Interface edits to a minibinder against a Streptomyces monooxygenase

Target, a Streptomyces monooxygenase (possibly one domain of it): MIVMVNTFTLRPDTTAEQFEALFDKVSDLALDHPGYIDHTFVRDQGDPTRYFNVARWENGEEYQNFMKMDAHTAFFPEVIAITEVRPALYEVELEFDESAA

Starting design, a 67-residue minibinder: MSLKEEVLDYLFELAEENGVDTEEFEKLLESYFDSFYNWVEAMDADDDAAYYYARQFFEFMKKRLEQ

The site combined a helical stretch of the target, from Tyr63 to Ala81, with the strand from Thr83 to Pro87 and the loop residue Arg11. All structures and binding effects described here were computed rather than measured.

In the starting model, the binder's helix 2 ran from Ser31 and Tyr32, beside target Arg11, to Met43, against target Met67 and Lys68. Between them, binder Ser35 hydrogen-bonded to the backbone of target Val85, and binder Trp39 covered a largely nonpolar patch that included target Met67, Phe76, Ile80 and Val85. Helix 3 laid Tyr53, Phe57 and Phe60 along the target from Thr73 to Ala81. Each mutant was built on the current lead, the best design up to that point, and compared with it. Edits always refer to binder positions.

Mutant 1. With F57Q in place, the binder appeared to outbind the starting design in the prediction. Phe57, on helix 3, had packed against target Ile80, whereas Gln57 lay against target Pro77. Binder Gln56 gained a hydrogen bond to the backbone of target Thr73. Binder Phe60 exchanged target Ile80 for Glu78, and binder Trp39 lost touch with target His72 and Val79. A slimmer, more flexible side chain may have let helix 3 settle more favorably, outweighing the lost nonpolar contacts. This mutant became the current lead.

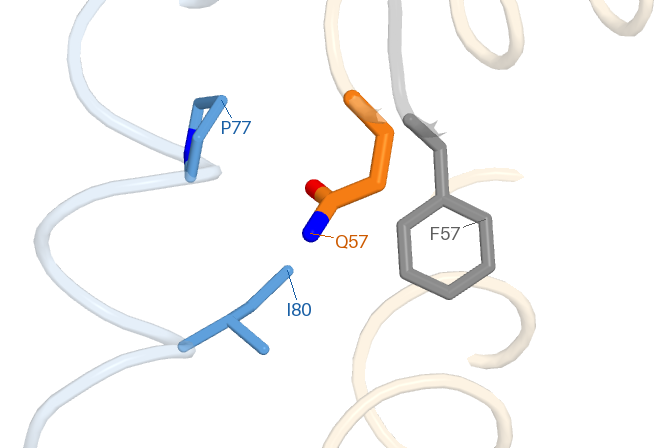
F57Q beside target Pro77 and Ile80, with the old side chain in gray, the new one in orange and target residues in blue. Throughout, dashed lines are the polar contacts of just the one model drawn; only those that persist from model to model count as bonds in the text.

Mutant 2. When S35D, Y52K and F60K were modeled together, the complex was strongly destabilized. In the lead, Ser35 touched target Ile80 and bonded to the Val85 backbone, Tyr52 only grazed target Asp70, and Phe60 rested on target Pro77, Glu78 and Ala81. The mutant could not be placed reliably on the target, so its new contacts were unknown and no single edit could be blamed. The lead was retained.

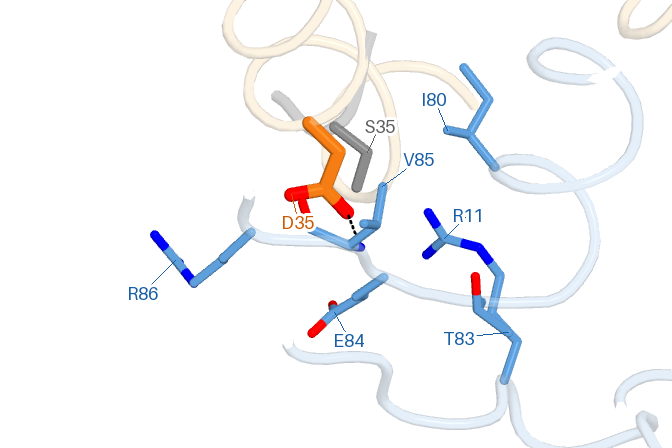
S35D with target Arg11, Ile80 and the strand from Thr83 to Arg86.

Mutant 3. The predicted affinity of the F36A, N38H, F60Y variant sank far below that of the current lead. On helix 2, Phe36 had just brushed target Ile80, while Asn38 had bonded to the backbone of target Val85 and packed on Pro87. The edits removed a ring, replaced that bonding amide and added a hydroxyl to Phe60. Any of these might have disturbed the fit, but the binding geometry was too uncertain to say which. None was kept.

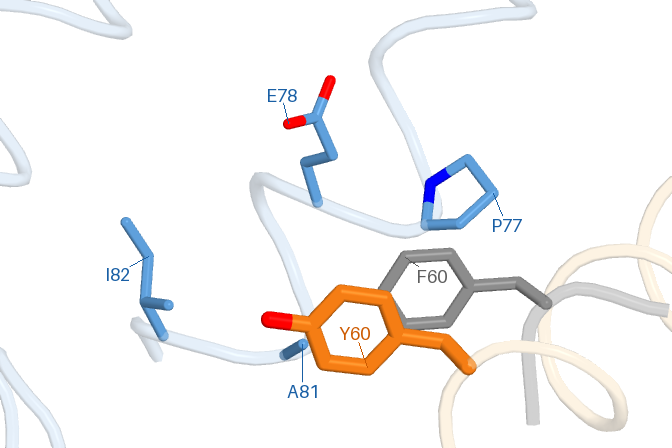
F60Y near target Pro77, Glu78, Ala81 and Ile82.

Mutant 4. As a result of S35K, a great deal of predicted affinity was lost. Ser35 had fitted against target Ile80 with a hydrogen bond to the Val85 backbone, and no dependable arrangement emerged for the lysine version. A long, charged side chain was probably hard to accommodate where helix 2 approached the target strand so closely. Serine stayed.

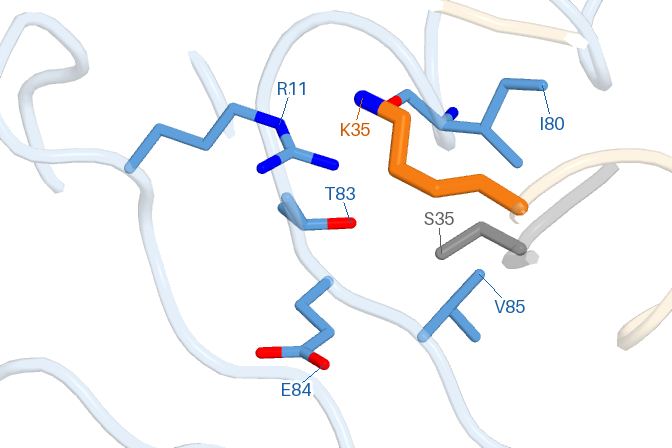
S35K among target Arg11, Ile80, Thr83, Glu84 and Val85.

Mutant 5. Under K27E, the computed affinity did not move appreciably. Neither lysine nor glutamate at this helix 2 position made a lasting contact with the target, which probably explained why reversing the charge mattered so little. Binder Met43 picked up a contact with target Lys68, to no evident benefit. The edit was not carried forward.

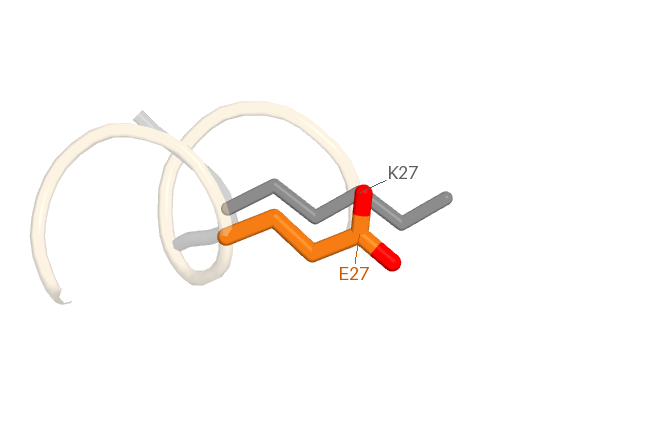
K27E, with no target residue close enough to be drawn.

Mutant 6. With S35D alone in place, the binder was predicted to underperform the current lead by a wide margin. Asp35 still touched target Ile80 and formed a salt bridge with target Arg11, but lacked serine's bond to the Val85 backbone. Binder Asn38 lost its hold on target Val85 and Pro87, and binder Gln56 lost its bond to target Thr73. The ion pair apparently could not repay the cost of fitting a larger, charged group into this spot. The edit was dropped.

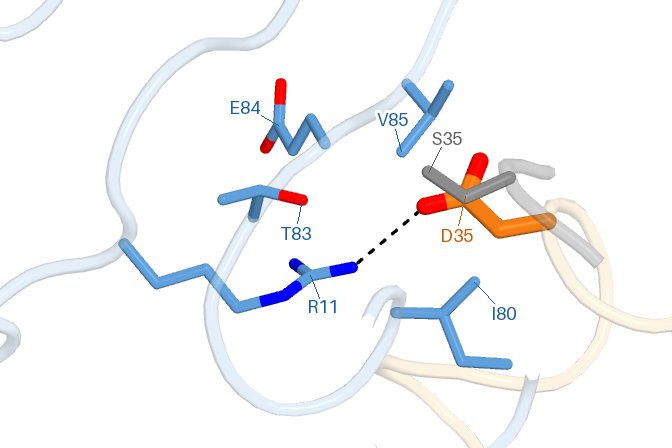
S35D with target Arg11, Ile80 and Thr83 to Val85.

Mutant 7. When F60K was modeled by itself, the complex was severely destabilized. The Phe60 ring had covered target Pro77, Glu78 and Ala81, while the lysine mutant had no trustworthy docked position. Proline and alanine offer nonpolar surfaces that likely suited a broad ring better than a thin, charged chain, even with a glutamate nearby. Either this edit or S35D could therefore have accounted for mutant 2. Phe60 was kept.

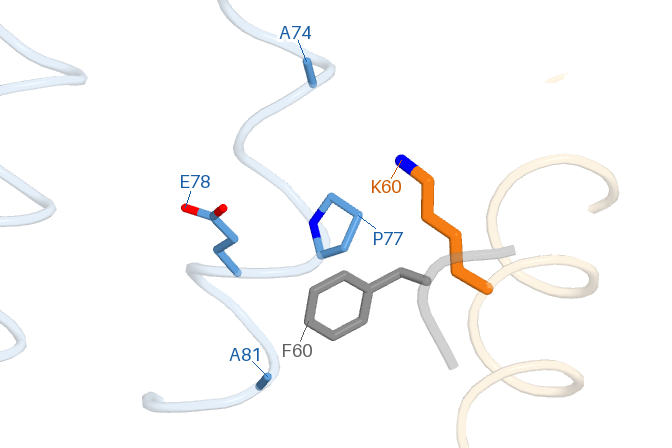
F60K facing target Ala74, Pro77, Glu78 and Ala81.

Mutant 8. The Q56D variant's predicted affinity fell well beneath that of the current lead. Gln56, on helix 3, had hydrogen-bonded to the backbone of target Thr73. The mutant's placement was too uncertain to read contacts from. Aspartate is shorter than glutamine and cannot normally donate a hydrogen bond, so it may have failed to replace that link while bringing an unpaired charge to the interface. The lead was unchanged.

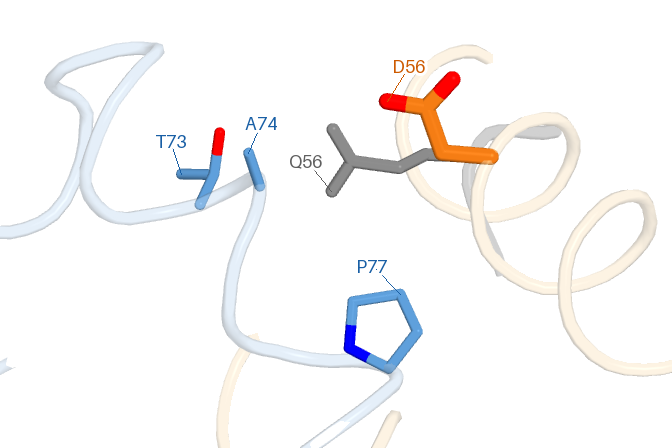
Q56D near target Thr73, Ala74 and Pro77.

Mutant 9. As a result of M43L, predicted affinity was neither gained nor lost to any clear degree. Met43, at the end of helix 2, had packed on target Met67 and Phe76. Leu43 kept both contacts and also reached target Lys68. The two similarly sized nonpolar side chains seemed to do much the same job, and methionine remained in the lead.

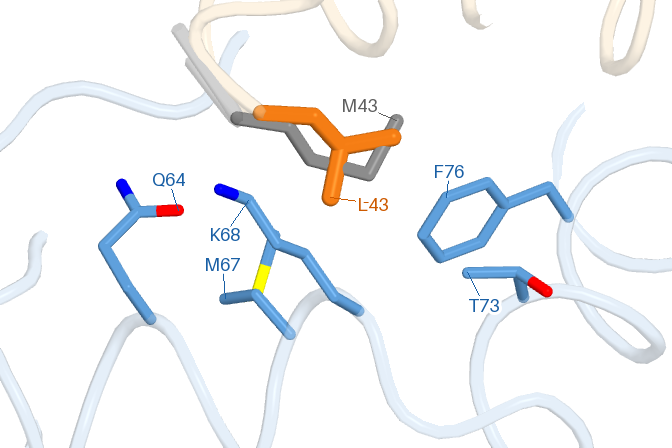
M43L with target Gln64, Met67, Lys68, Thr73 and Phe76.

Mutant 10. Under S35R, the modeled affinity moved sharply downward. Arg35 kept the contact with target Ile80, added packing on Arg11 and Glu84, and bonded to the backbones of Ile80 and Thr83 instead of Val85. However, it placed a positive charge beside target Arg11. Binder Ser31 and Tyr32 both lost that arginine, and binder Asn38 lost its bond to target Val85, although binder Phe36 gained target Ile80. Repulsion may have contributed, but with aspartate also disfavored, size and charge of either sign were the likelier common problem. The edit was discarded.

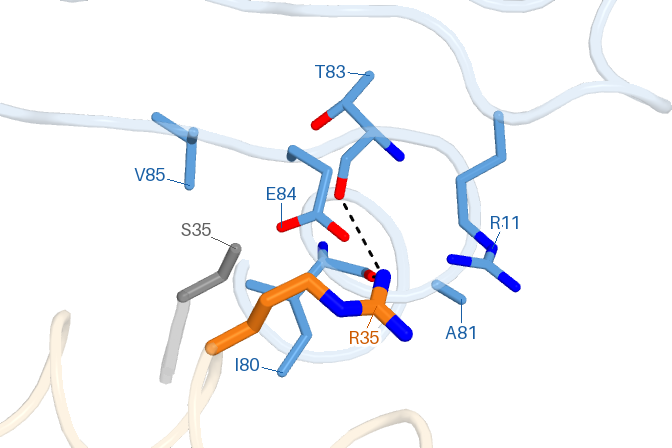
S35R among target Arg11, Ile80, Ala81 and Thr83 to Val85.

Mutant 11. With W39L, M43A and Y53W in place, the binder appeared in the model to far outbind the current lead. Leu39 preserved tryptophan's contacts with target Phe76, Ile80, Val85 and Pro87, giving up Met67. Ala43 still touched target Met67 but no longer Phe76. On helix 3, Tyr53 had packed only on target Thr73, whereas Trp53 also reached Lys68 and Phe76. Binder Phe36 gained packing on target Ile80 and binder Asp44 on target Gln64, while binder Asn38 left target Pro87 and binder Ala42 lost its backbone bond to target Gln64. Trimming helix 2 may have made room for a larger ring from helix 3 to cover the same nonpolar patch. The edits were not separated, so credit belonged to the set, and all three entered the new lead.

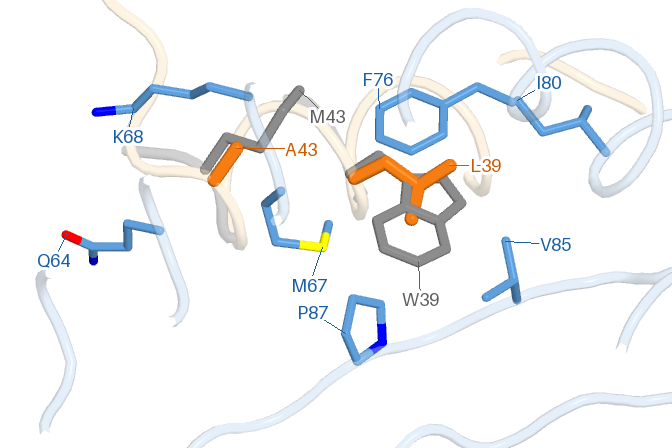
W39L and M43A with target residues including Met67, Phe76, Ile80, Val85 and Pro87.

Mutant 12. When Y52K was modeled, the complex was stabilized. Tyr52 had no persistent contact with the target in this lead, but Lys52 formed a salt bridge with target Asp70. Binder Gln56 also gained packing on target Pro77. The lysine probably helped by turning an idle position on helix 3 into a charge partner without sacrificing existing contacts. In mutant 2, any such benefit would have been hidden by the accompanying edits. Y52K was carried into the current lead.

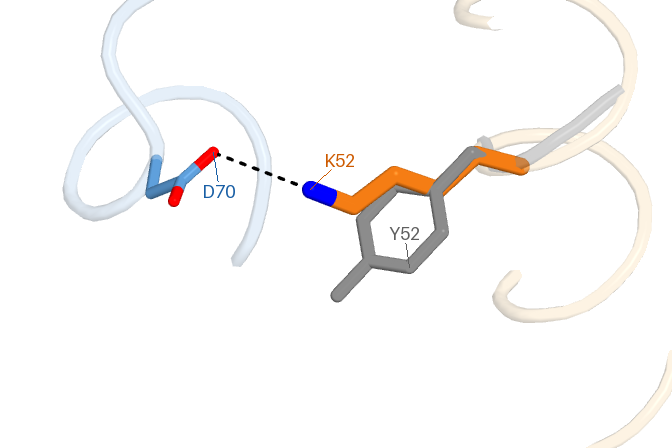
Y52K beside target Asp70.

Mutant 13. The S35D variant of this lead had a predicted affinity far below its parent's. This time Asp35 retained both the target Ile80 contact and the Val85 backbone bond, adding a salt bridge to Arg11 and packing on Glu84. Binder Asn38 lost target Arg86, and binder Gln56 lost target Pro77. The contacts alone did not explain so large a drop. The cost of stripping water from a carboxylate, or its nearness to target Glu84, may have been responsible. Serine was retained.

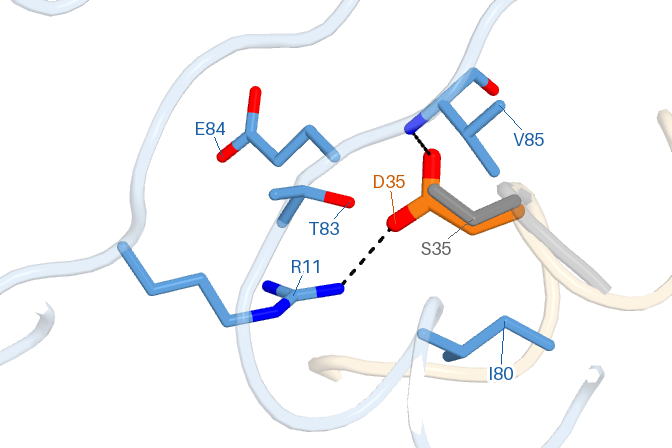
S35D against target Arg11, Ile80, Glu84 and Val85.

Mutant 14. As a result of S31T, predicted affinity was lost. Thr31, on helix 2, kept the backbone hydrogen bond that Ser31 made to target Arg11 and added packing against it, while binder Asn38 lost contact with target Arg86. These small shifts gave no clear explanation, though threonine's branched side chain is generally less comfortable in a helix. The edit was not kept.

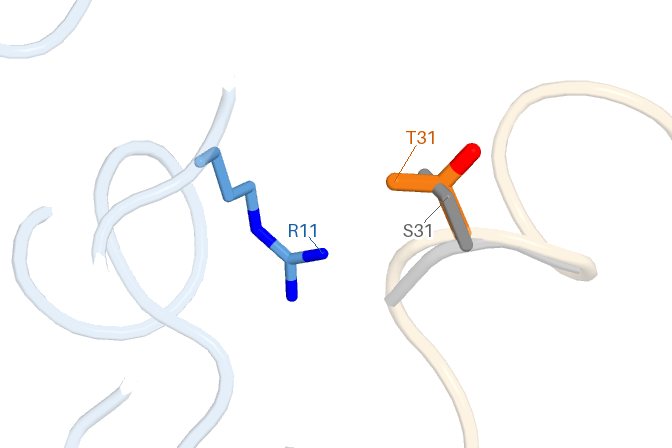
S31T next to target Arg11.

Mutant 15. Under S31T, S35D and A49E together, the computed affinity moved steeply downward. Thr31 only skimmed target Arg11, which formed a salt bridge with Asp35, and Asp35 kept the bond to target Val85. Ala49, on helix 3, had made no steady contact, whereas Glu49 packed and paired with target Lys68. Binder Phe36 and Leu39 both lost target Ile80, though binder Gln57 gained it, and binder Asn38 lost target Arg86. The new ion pairs did not rescue a design carrying two edits already disfavored singly, and the lead stood.

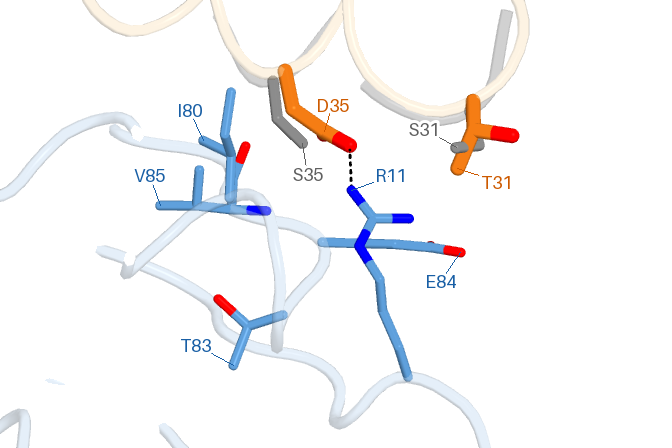
S35D and S31T with target Arg11, Ile80 and Thr83 to Val85.

Mutant 16. With S35D, Q56P and R64L in place, the binder was expected to underperform the current lead badly. Asp35 paired with target Arg11 but lacked the Val85 bond. Pro56 lost glutamine's bond to target Thr73 and scarcely met Pro77, which binder Gln57 also left. Binder Arg64 had only brushed target Ala81, and Leu64 made no lasting contact. Proline may have distorted helix 3, but S35D alone had produced a large drop, so the other edits could not be judged. All were dropped.

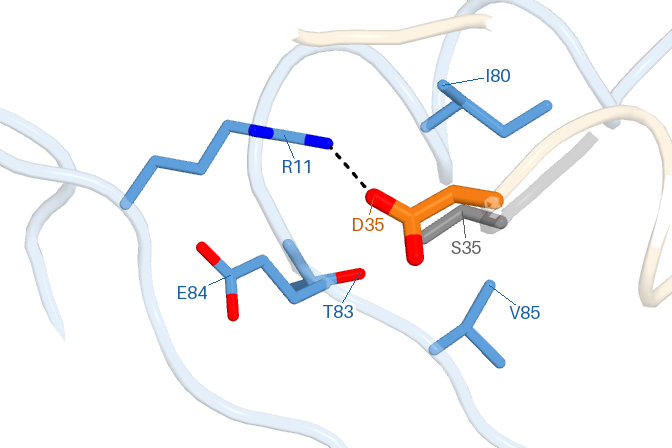
S35D near target Arg11, Ile80 and the Thr83 to Val85 strand.

Mutant 17. When F60K was modeled on this lead, the complex was greatly destabilized. Of phenylalanine's target partners Pro77, Glu78 and Ala81, Lys60 kept only Pro77, and it formed no salt bridge with Glu78. Binder Gln56 lost both target Thr73 and Pro77, while binder Gln57 gained target Ile80 and binder Asn38 shifted from target Arg86 to Pro87. This suggested that the ring helped hold helix 3 in position as well as covering nonpolar surface. Phe60 stayed.

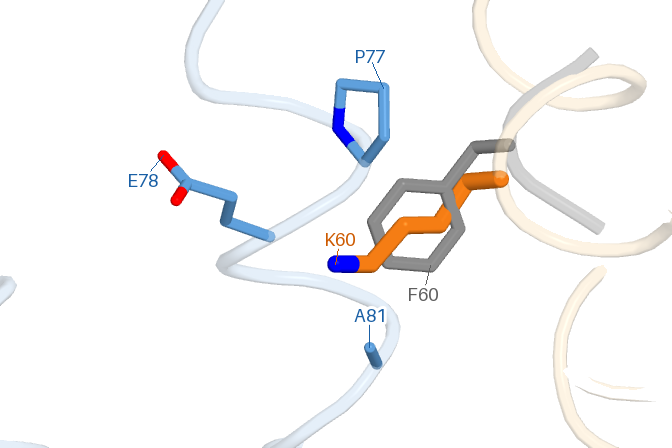
F60K with target Pro77, Glu78 and Ala81.

Mutant 18. The A49E variant's predicted affinity stayed about level with that of the current lead. Where alanine had no regular target partner, Glu49 packed against target Lys68 and formed a salt bridge with it, leaving other contacts unchanged. An exposed ion pair often does little more than replace interactions with water, which may have been the case here. The edit was not adopted.

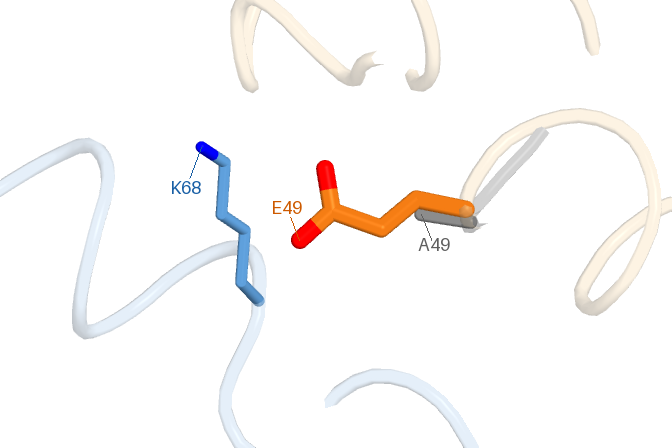
A49E beside target Lys68.

Mutant 19. As a result of S31T, S35D and F60K, much of the predicted affinity was lost. Thr31 hardly reached target Arg11, Asp35 paired with that arginine but lacked the Val85 bond, and Lys60 touched target Pro77 and Glu78 but not Ala81. Binder Asn38 lost target Val85 and Arg86, and binder Gln56 lost its bond to target Thr73. Each edit had been unfavorable alone, and together they seemed to loosen both helices' hold on the target. The lead was unchanged.

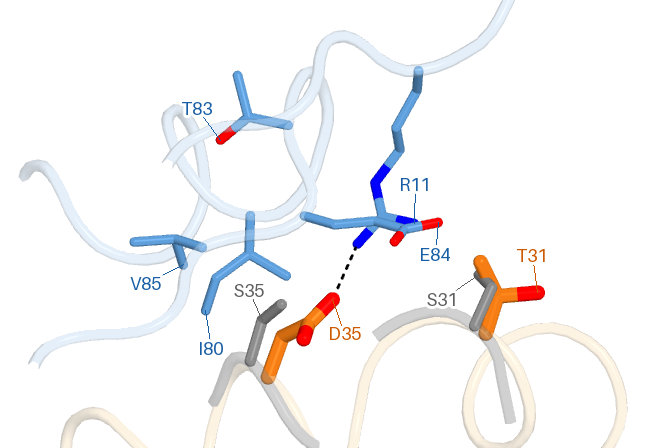
S35D and S31T near target Arg11, Ile80, Glu84 and Val85.

The best design overall was mutant 12, which carried W39L, M43A, Y52K, Y53W and F57Q. It was predicted to bind far better than the starting design, with a confidently modeled interface.

Final design: MSLKEEVLDYLFELAEENGVDTEEFEKLLESYFDSFYNLVEAADADDDAAYKWARQQFEFMKKRLEQ

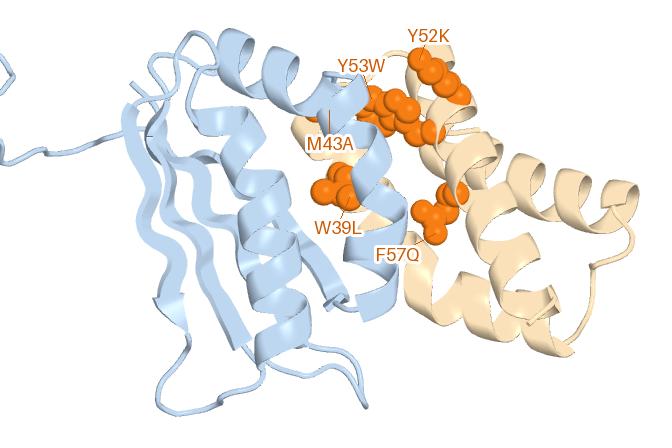
The whole final complex, with the target in pale blue, the binder in pale orange and the side chains that differ from the start as orange spheres.

For this target, the predictions favored nonpolar cover over Phe76, Ile80, Val85 and Pro87, supplied by binder Tyr32, Phe36, Leu39, Ala42 and Trp53. Leucine at 39, alanine at 43 and tryptophan at 53 were favored as a set. Along the target helix, the preferred binder residues were phenylalanine at 60 over Pro77 and Ala81, glutamine at 57 against Pro77, glutamine at 56 bonding to the Thr73 backbone, and lysine at 52 opposite Asp70. Near the target strand and Arg11, the models favored small, neutral serine at 35 and serine over threonine at 31, with binder Asn38 also bonding to the target Val85 backbone.

The changes to avoid, by these predictions, were aspartate, lysine or arginine at binder position 35, aspartate at 56 and lysine at 60. A new salt bridge was no guarantee of predicted gain: it accompanied an improvement at target Asp70, no clear change at Lys68, and a large loss at Arg11, where it came at the price of binder Ser35.